Mutational analysis of a minibinder against Vibrio TusB

The target is TusB from Vibrio, a small subunit of a bacterial sulfurtransferase complex. Its binding site combines a largely hydrophobic helix face, edged by charged residues, with a neighbouring strand near the C terminus.

Target sequence: MLHIIKSPSGLTDAINLIQPDDAILLVEDAVYALFRQSSSLIGLKDQKDRCWVLQEDLVARGLVDLVNVDAQLTDFKGFVCLTEQHTQSITWD

Starting design, a 91-residue minibinder: GPSINIKITRPDGSPAAIIEAPSRTGGLLYLYYIIFLIDPDEELTDEEVEDAKAAIRRELGNVKSFEILDEITFPLDGRRVTILRMLVRLQ

Predicted starting complex, target first:
């Protein structure tokens, strides 16, 4: 399962439902969750090998130079690869 | 809440498009990512775009307008990939 997270509240809703073989992709305003001290970020610490963040959304928000994140950077090519690697995608907003 | 993405297949069973579920950006506005998987020597057609819009209409109901905000195209694994960011306005 690919979890596409579009907001910080979307991450909060998803974090306890993510299974071991699932992937997490942070897009849009969800990228701000990487820079907050929250229970959602604590949940991401245990998931970081499976957590991706879209670089284009960091650039759009001026966050790319703050790359002390518990997630792997990806781009639009990686976005498509993740959607193909999983039979189903769920979006959380 | 959570939404499942829509997959569109060609008649031969191969994947043609993936419609990522939207974010609600304000009131009656929805933002979609639409990923088209195209043969490397072909272009995205108007018919393929209209098929994706029709799938969105079936999901959302009465759509007032569609606006393409961004288009990016790149090769991937022997295919041509086009991603549209589409703003959808409801009535």
């Amino acid at each position: 399962m690919l979890h596409i997270i579009k907001s910080p509240s979307g991450l909060t809703d998803a974090i306890n439902l993510i299974q071991p073989d699932d992937a997490i992709l942070l897009v849009e305003d969800a990228v701000y969750a990487l820079f907050r001290q929250s229970s959602s970020l604590i949940g991401l610490k245990d998931q970081k090998d499976r957590c991706w963040v879209l670089q284009e959304d960091l650039v759009a928000r001026g966050l790319v130079d703050l790359v002390n994140v518990d997630a792997q950077l990806t781009d639009f090519k990686g976005f498509v690869c993740l959607t193909e690697q999983h039979t189903q995608s769920i979006t959380w907003d | 809440g959570p939404s499942i993405n829509i997959k569109i297949t060609r008649p031969d069973g191969s994947p043609a498009a993936i419609i990522e579920a939207p974010s609600r950006t304000g009131g009656l506005l929805y933002l979609y990512y639409i990923i088209f998987l195209i043969d490397p020597d072909e272009e995205l057609t108007d018919e393929e775009v209209e098929d994706a819009k029709a799938a969105i209409r079936r999901e959302l109901g009465n759509v007032k307008s569609f606006e393409i905000l961004d288009e990016i195209t790149f090769p991937l694994d022997g295919r041509r990939v086009t991603i549209l960011r589409m703003l959808v306005r409801l009535q």

The binder's sheet lies across target helix residues F76, F79, V80 and C81, while its N-terminal segment forms backbone hydrogen bonds with target S89 and T91. All structures and binding effects described here are computed, and none is measured. Each variant is made from and compared with the working design, the best so far, which is initially the starting design. Mutations carry forward only where stated.

1. Mutating E to M at position 20 and P to S at position 22 leaves predicted affinity about the same. Binder M20 keeps the glutamate's contacts with target I4 and F79 and also reaches T83. Binder S22 hydrogen bonds to target K6 and D93, which the proline only grazes, and the backbone of binder L31 also bonds to target K6. These added contacts bring no evident benefit.

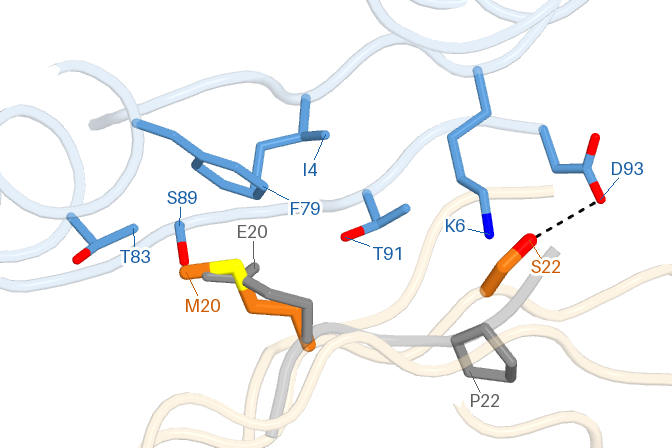
E to M at position 20 and P to S at position 22, with old side chains in gray, new ones in orange and target residues, including I4, K6, F79 and D93, in blue. Each close-up shows one of several predicted models, with close polar atoms joined by dashes; the text follows the consensus of the predictions, so the two can differ.

2. With T to S at position 25 and I to V at position 83, the predicted effect is negative. Binder T25 has no stable contact with the target, whereas binder I83 rests on target F76 and V80. The shorter valine may cover this hydrophobic patch less well, but the variant cannot be placed reliably on the target.

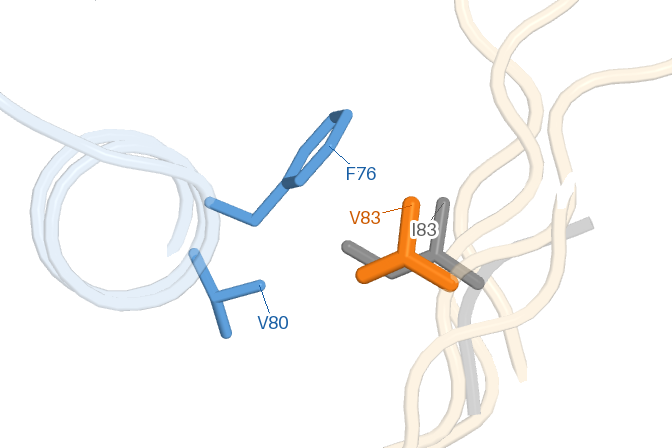
I to V at position 83, beside target F76 and V80.

3. The combination of E to W at position 20 and I to T at position 35 is expected to reduce affinity. In the working design, binder E20 lies against target I4 and F79, and binder I35 against target V80. The new binding geometry is uncertain, although tryptophan could crowd the first site and the smaller, polar threonine could leave the second poorly covered.

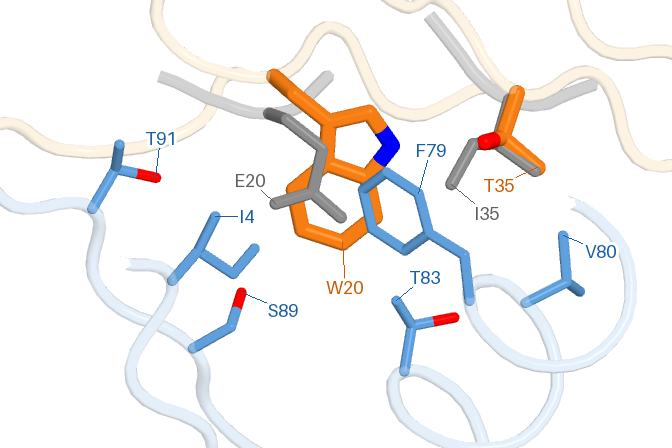
E to W at position 20 and I to T at position 35, near target I4, F79 and V80.

4. A variant carrying N to L at position 5 and E to H at position 20 is expected to be a weaker binder. Binder N5 pairs with the backbone of target S89 and makes side-chain hydrogen bonds to S89 and T91. A leucine side chain cannot form these, and histidine may fit poorly against target I4 and F79. No dependable model of the complex is available to check either idea.

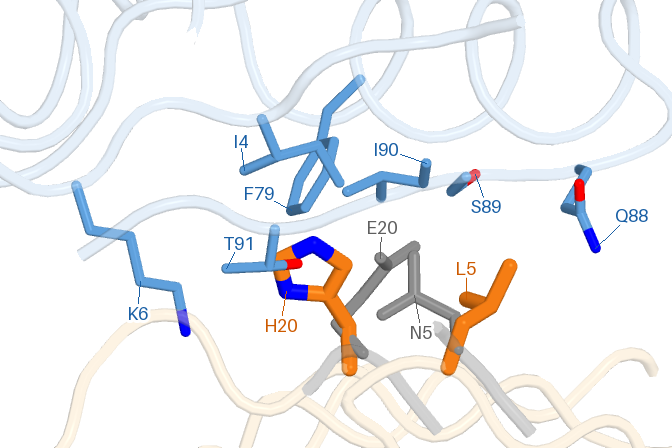
N to L at position 5 and E to H at position 20, laid onto the working design's pose near target I4, F79, S89 and T91.

5. For I to D at position 4 with L to V at position 76, the predicted effect is negative. Binder I4 only brushes target S89 and I90, while binder L76 sits on target V80 and C81. The variant's placement is unresolved, so valine's shorter reach and the added charge both remain possible causes.

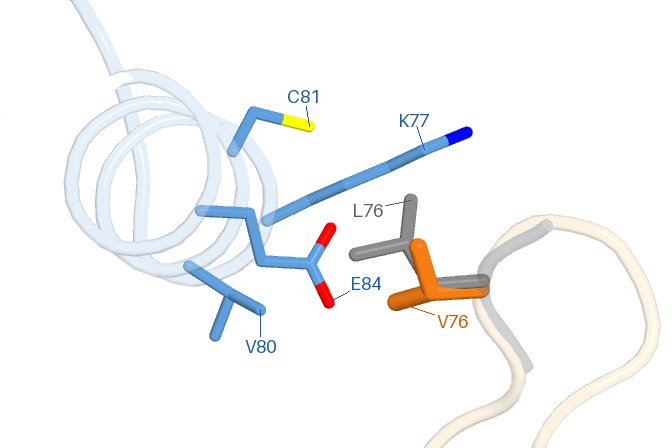
L to V at position 76, with target K77, V80, C81 and E84.

6. Changing S to W at position 3 and L to F at position 37 is expected to enhance affinity, and this variant becomes the working design. Binder W3 keeps the serine's backbone hydrogen bond with target T91. Binder F37 packs against target V80 and E84, which the leucine scarcely reaches, and binder E20 gains a hydrogen bond to target T83. Fuller coverage of the helix by the aromatic ring is a plausible reason, but neither mutation is tested alone.

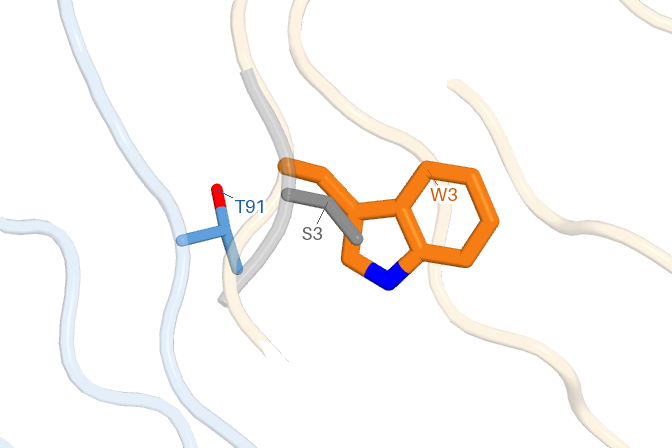
S to W at position 3, beside target T91.

7. Mutating N to Q at position 5 and L to W at position 76 is expected to reduce affinity sharply. Beforehand, binder N5 hydrogen bonds to target S89, and binder L76 fits against target K77, V80 and C81. Both replacements are larger and may overfill these sites, although the model gives no trustworthy arrangement for them.

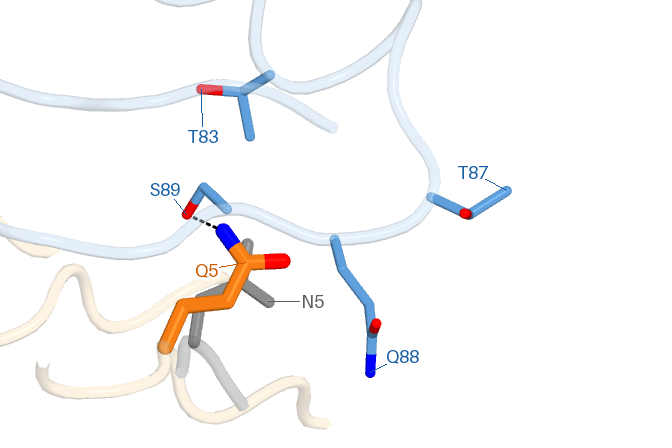
N to Q at position 5, with target T83, T87, Q88 and S89.

8. With N to F at position 5 and F to K at position 37, the predicted effect is roughly neutral. Binder F5 loses the hydrogen bonds to target S89, and those from binder W3 and K7 to the target backbone also disappear. Binder K37 trades ring packing for a salt bridge with target E84, and new packing appears elsewhere, including binder W3 on target I90. Gains and losses may cancel, and the working design stays unchanged.

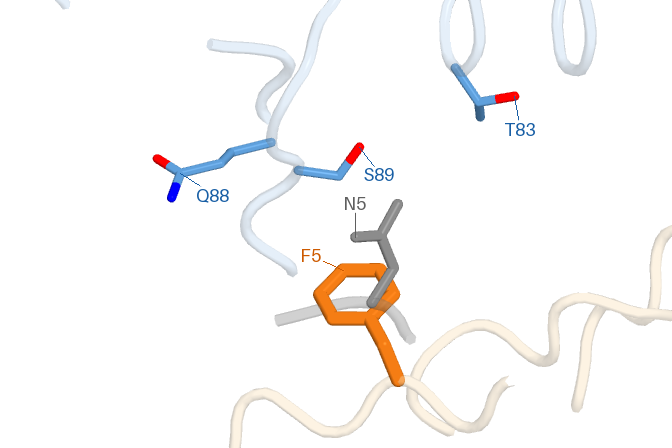
N to F at position 5, with target T83, Q88 and S89.

9. The variant with L to R at position 76 and I to M at position 83 is expected to be a weaker binder. Binder R76 still touches target C81 and forms a salt bridge with E84, but gives up target K77 and V80. Binder M83 adds contact with target F79, and binder R85 pairs with target D57, while binder F74 loses target F76. The lost helix packing may outweigh the new salt bridges, which often contribute little when exposed to water.

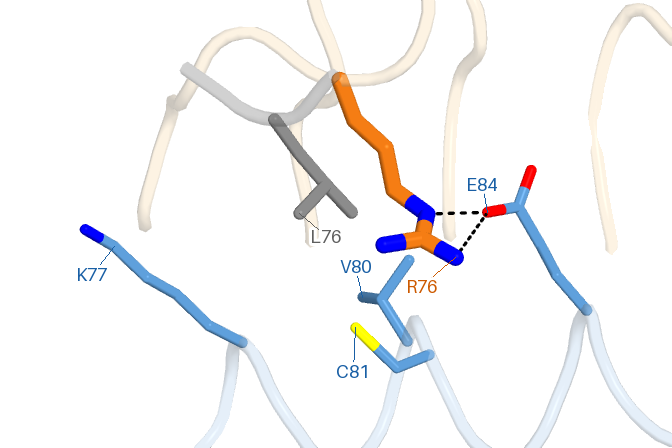
L to R at position 76, with target K77, V80, C81 and E84.

10. For F to Q at position 74 with L to V at position 76, the predicted effect is strongly negative. Binder F74 and L76 together cover target F76, K77, V80 and C81. No reliable bound structure emerges for the variant, but a polar amide and a shorter side chain would probably shield this surface less well.

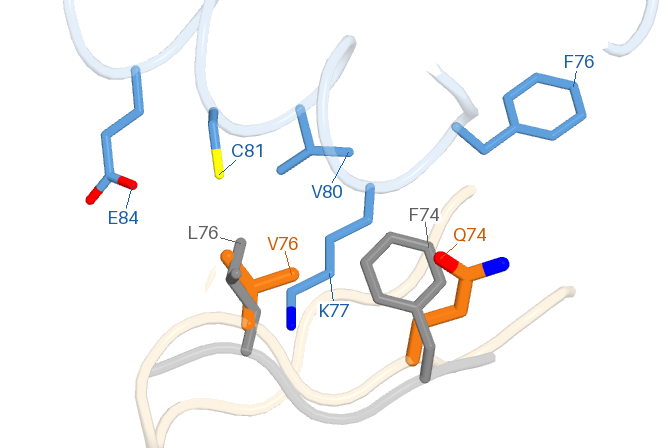
F to Q at position 74 and L to V at position 76, near target F76, K77, V80 and C81.

11. Pairing F to I at position 74 with L to R at position 76 is expected to reduce affinity greatly. The mutations remove an aromatic ring from beside target F76 and put a charge where leucine meets target V80 and C81. The new contacts are undetermined, and hydrophobic character at binder position 74 appears insufficient by itself to preserve the patch.

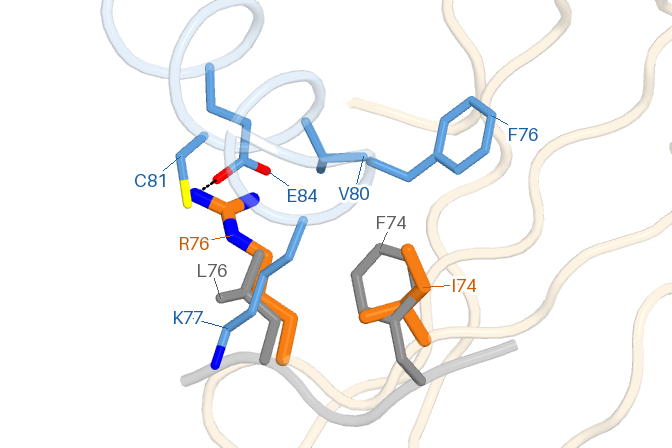
F to I at position 74 and L to R at position 76, near target F76, V80, C81 and E84.

12. Changing P to A at position 2 and R to A at position 79 has a negative predicted effect. Binder A2 keeps the proline's contact with target W92 but not with I90. Binder A79 cannot replace the arginine's salt bridge to target E84, and binder E20 loses hydrogen bonds to target T83 and S89, although others form near the binder's N terminus. Removing the arginine may also leave repulsion between binder D77 and target E84 uncompensated.

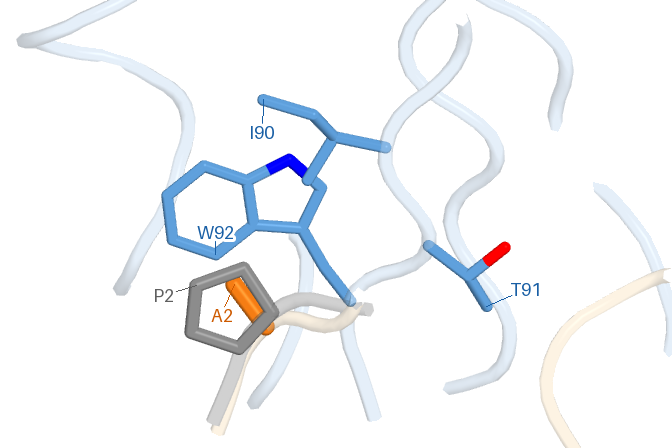
P to A at position 2, with target I90, T91 and W92.

13. A variant carrying E to I at position 20 and A to G at position 21 is expected to be a much stronger binder, and it becomes the working design. Binder I20 gives up hydrogen bonds to target T83 and S89 and packs against I4 as well as F79. The backbone of binder G21 hydrogen bonds to target K6 and T91, which the alanine only skims. Isoleucine probably suits the nonpolar site better than a carboxylate does, and glycine may let the backbone approach more closely. Their separate contributions are unknown.

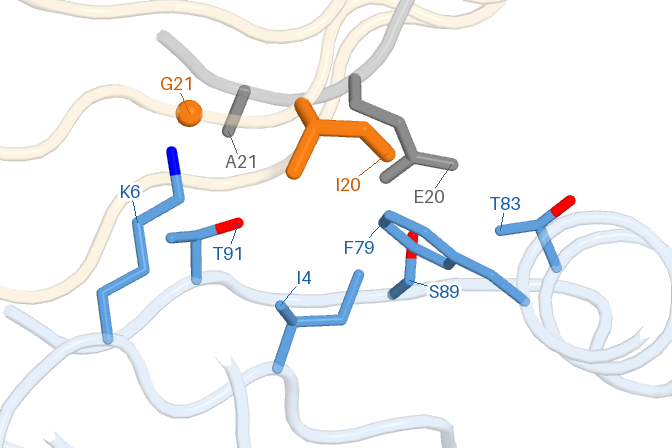
E to I at position 20 and A to G at position 21, near target I4, K6, F79 and T91.

14. Mutating W to S at position 3 and I to N at position 18 is expected to reduce affinity. Binder position 3 keeps its backbone bond with target T91, and binder position 18 remains at the fringe of the interface near target T83. These local contacts do not explain the result, though binder G21 does lose its hydrogen bond to target K6.

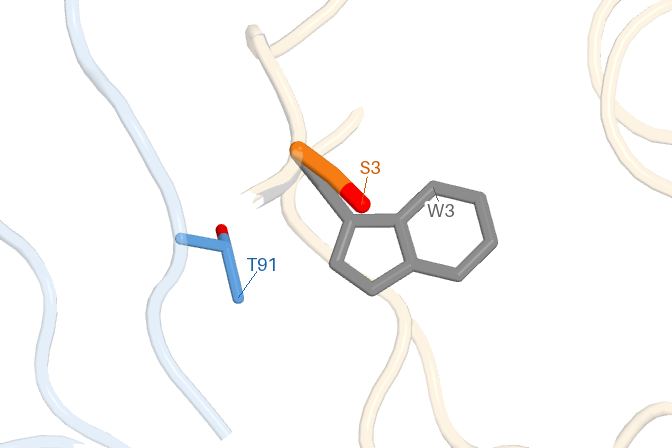
W to S at position 3, beside target T91.

15. With N to T at position 5 and I to D at position 20, the predicted effect is negative. Binder T5 preserves backbone pairing with target S89 but loses the hydrogen bond to T91 and the contact with I90. Binder D20 still meets target I4 and F79, where burying a charge is likely to be costly. Binder L31 and Y33 also lose their contacts with target K6.

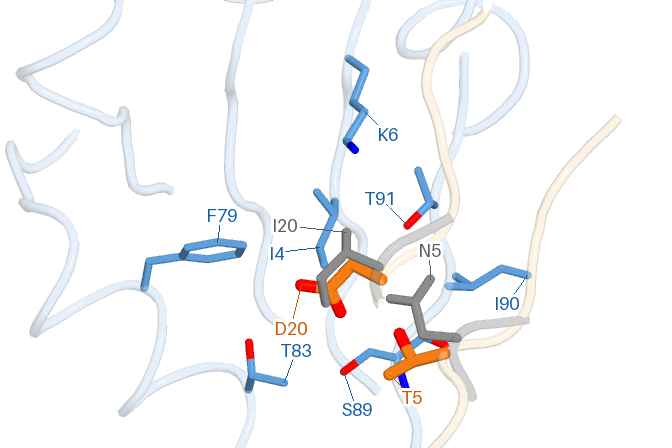
N to T at position 5 and I to D at position 20, near target I4, F79, S89 and T91.

16. The variant with I to M at position 20 and L to A at position 76 is expected to be a far weaker binder. Binder M20 retains contact with target I4 and F79, whereas binder A76 no longer holds target V80 and C81. Binder S23, L31 and Y33 also lose contacts with target K6. Truncating the leucine is a likely cause, but the methionine may contribute.

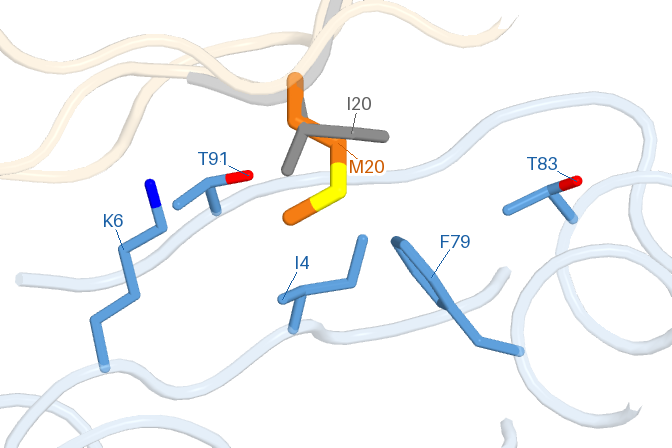
I to M at position 20, near target I4, K6 and F79.

17. Changing G to E at position 21 and F to I at position 37 is expected to reduce affinity markedly. Binder E21 keeps the backbone bond to target K6 but loses that to T91. Binder I37 leaves target V80 and only grazes E84. Crowding at the former glycine and poorer helix coverage could both be responsible.

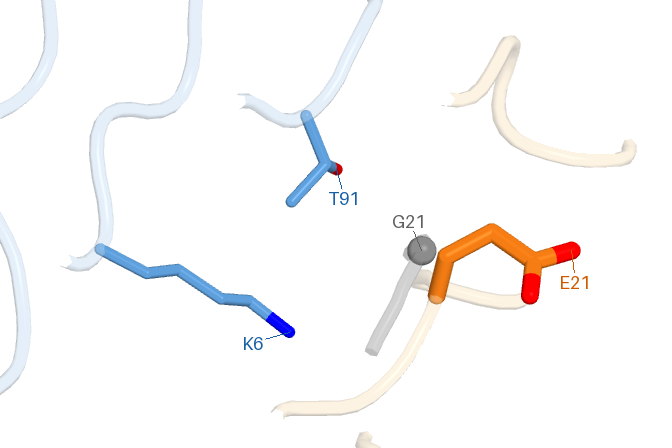
G to E at position 21, with target K6 and T91.

18. For G to N at position 21 with V to I at position 81, the predicted effect is strongly negative. Binder I81 contacts target V80 as the valine does. Binder N21 loses the backbone bond to target T91, and binder L31 and Y33 lose contacts with target K6. As in variant 17, the pattern suggests little room for a side chain at binder position 21.

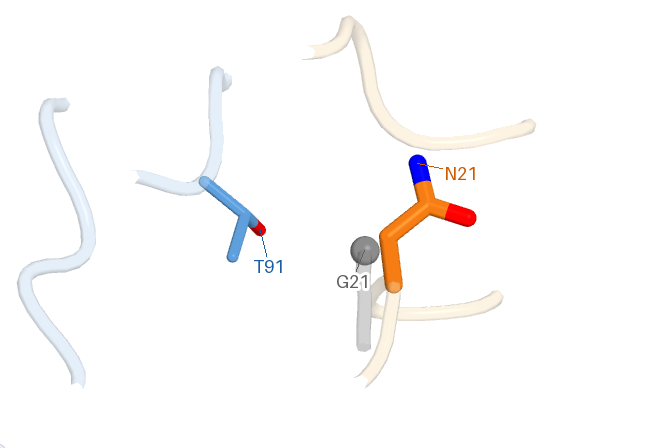
G to N at position 21, beside target T91.

The best design overall is variant 13, which is expected to be a much stronger binder than the starting design and has a confidently predicted interface. It carries S to W at position 3, E to I at position 20, A to G at position 21 and L to F at position 37.

Final sequence: GPWINIKITRPDGSPAAIIIGPSRTGGLLYLYYIIFFIDPDEELTDEEVEDAKAAIRRELGNVKSFEILDEITFPLDGRRVTILRMLVRLQ

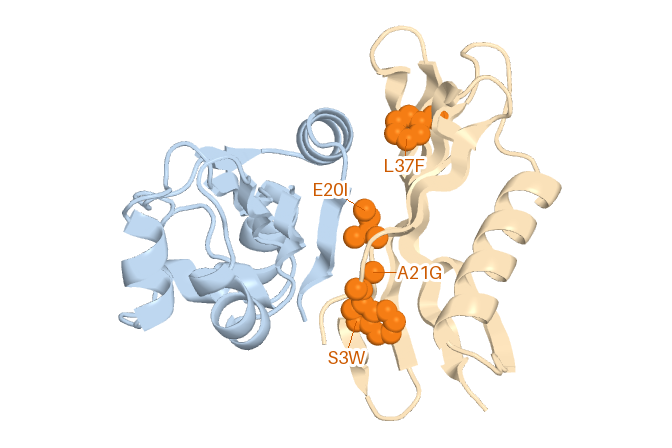
The whole final complex, with the target in pale blue, the binder in pale orange and side chains that differ from the start as orange spheres.

The predictions favor a binder that covers target F76, F79, V80 and C81 with well-fitted hydrophobic side chains: aromatic residues at binder positions 33, 37 and 74, leucine at 76, and isoleucine at 35 and 83. Beside this patch, they favor isoleucine at binder position 20, against target I4 and F79, together with glycine at 21, whose backbone reaches target K6 and T91. At the polar rim, the preferred design pairs the backbones of binder W3 and N5 with the target strand and sets binder R79 against target E84. Binder positions 5 and 37 show some latitude, since phenylalanine and lysine, respectively, are tolerated together.

Because the mutations come in pairs, preferences at single positions are inferences. With that limit, the predictions argue against a side chain at binder position 21, an acidic or aromatic residue at 20, and a smaller, bulkier or charged replacement for binder L76. Extra hydrogen bonds and salt bridges do not reliably improve predicted affinity, particularly when they come at the cost of packing on the target helix.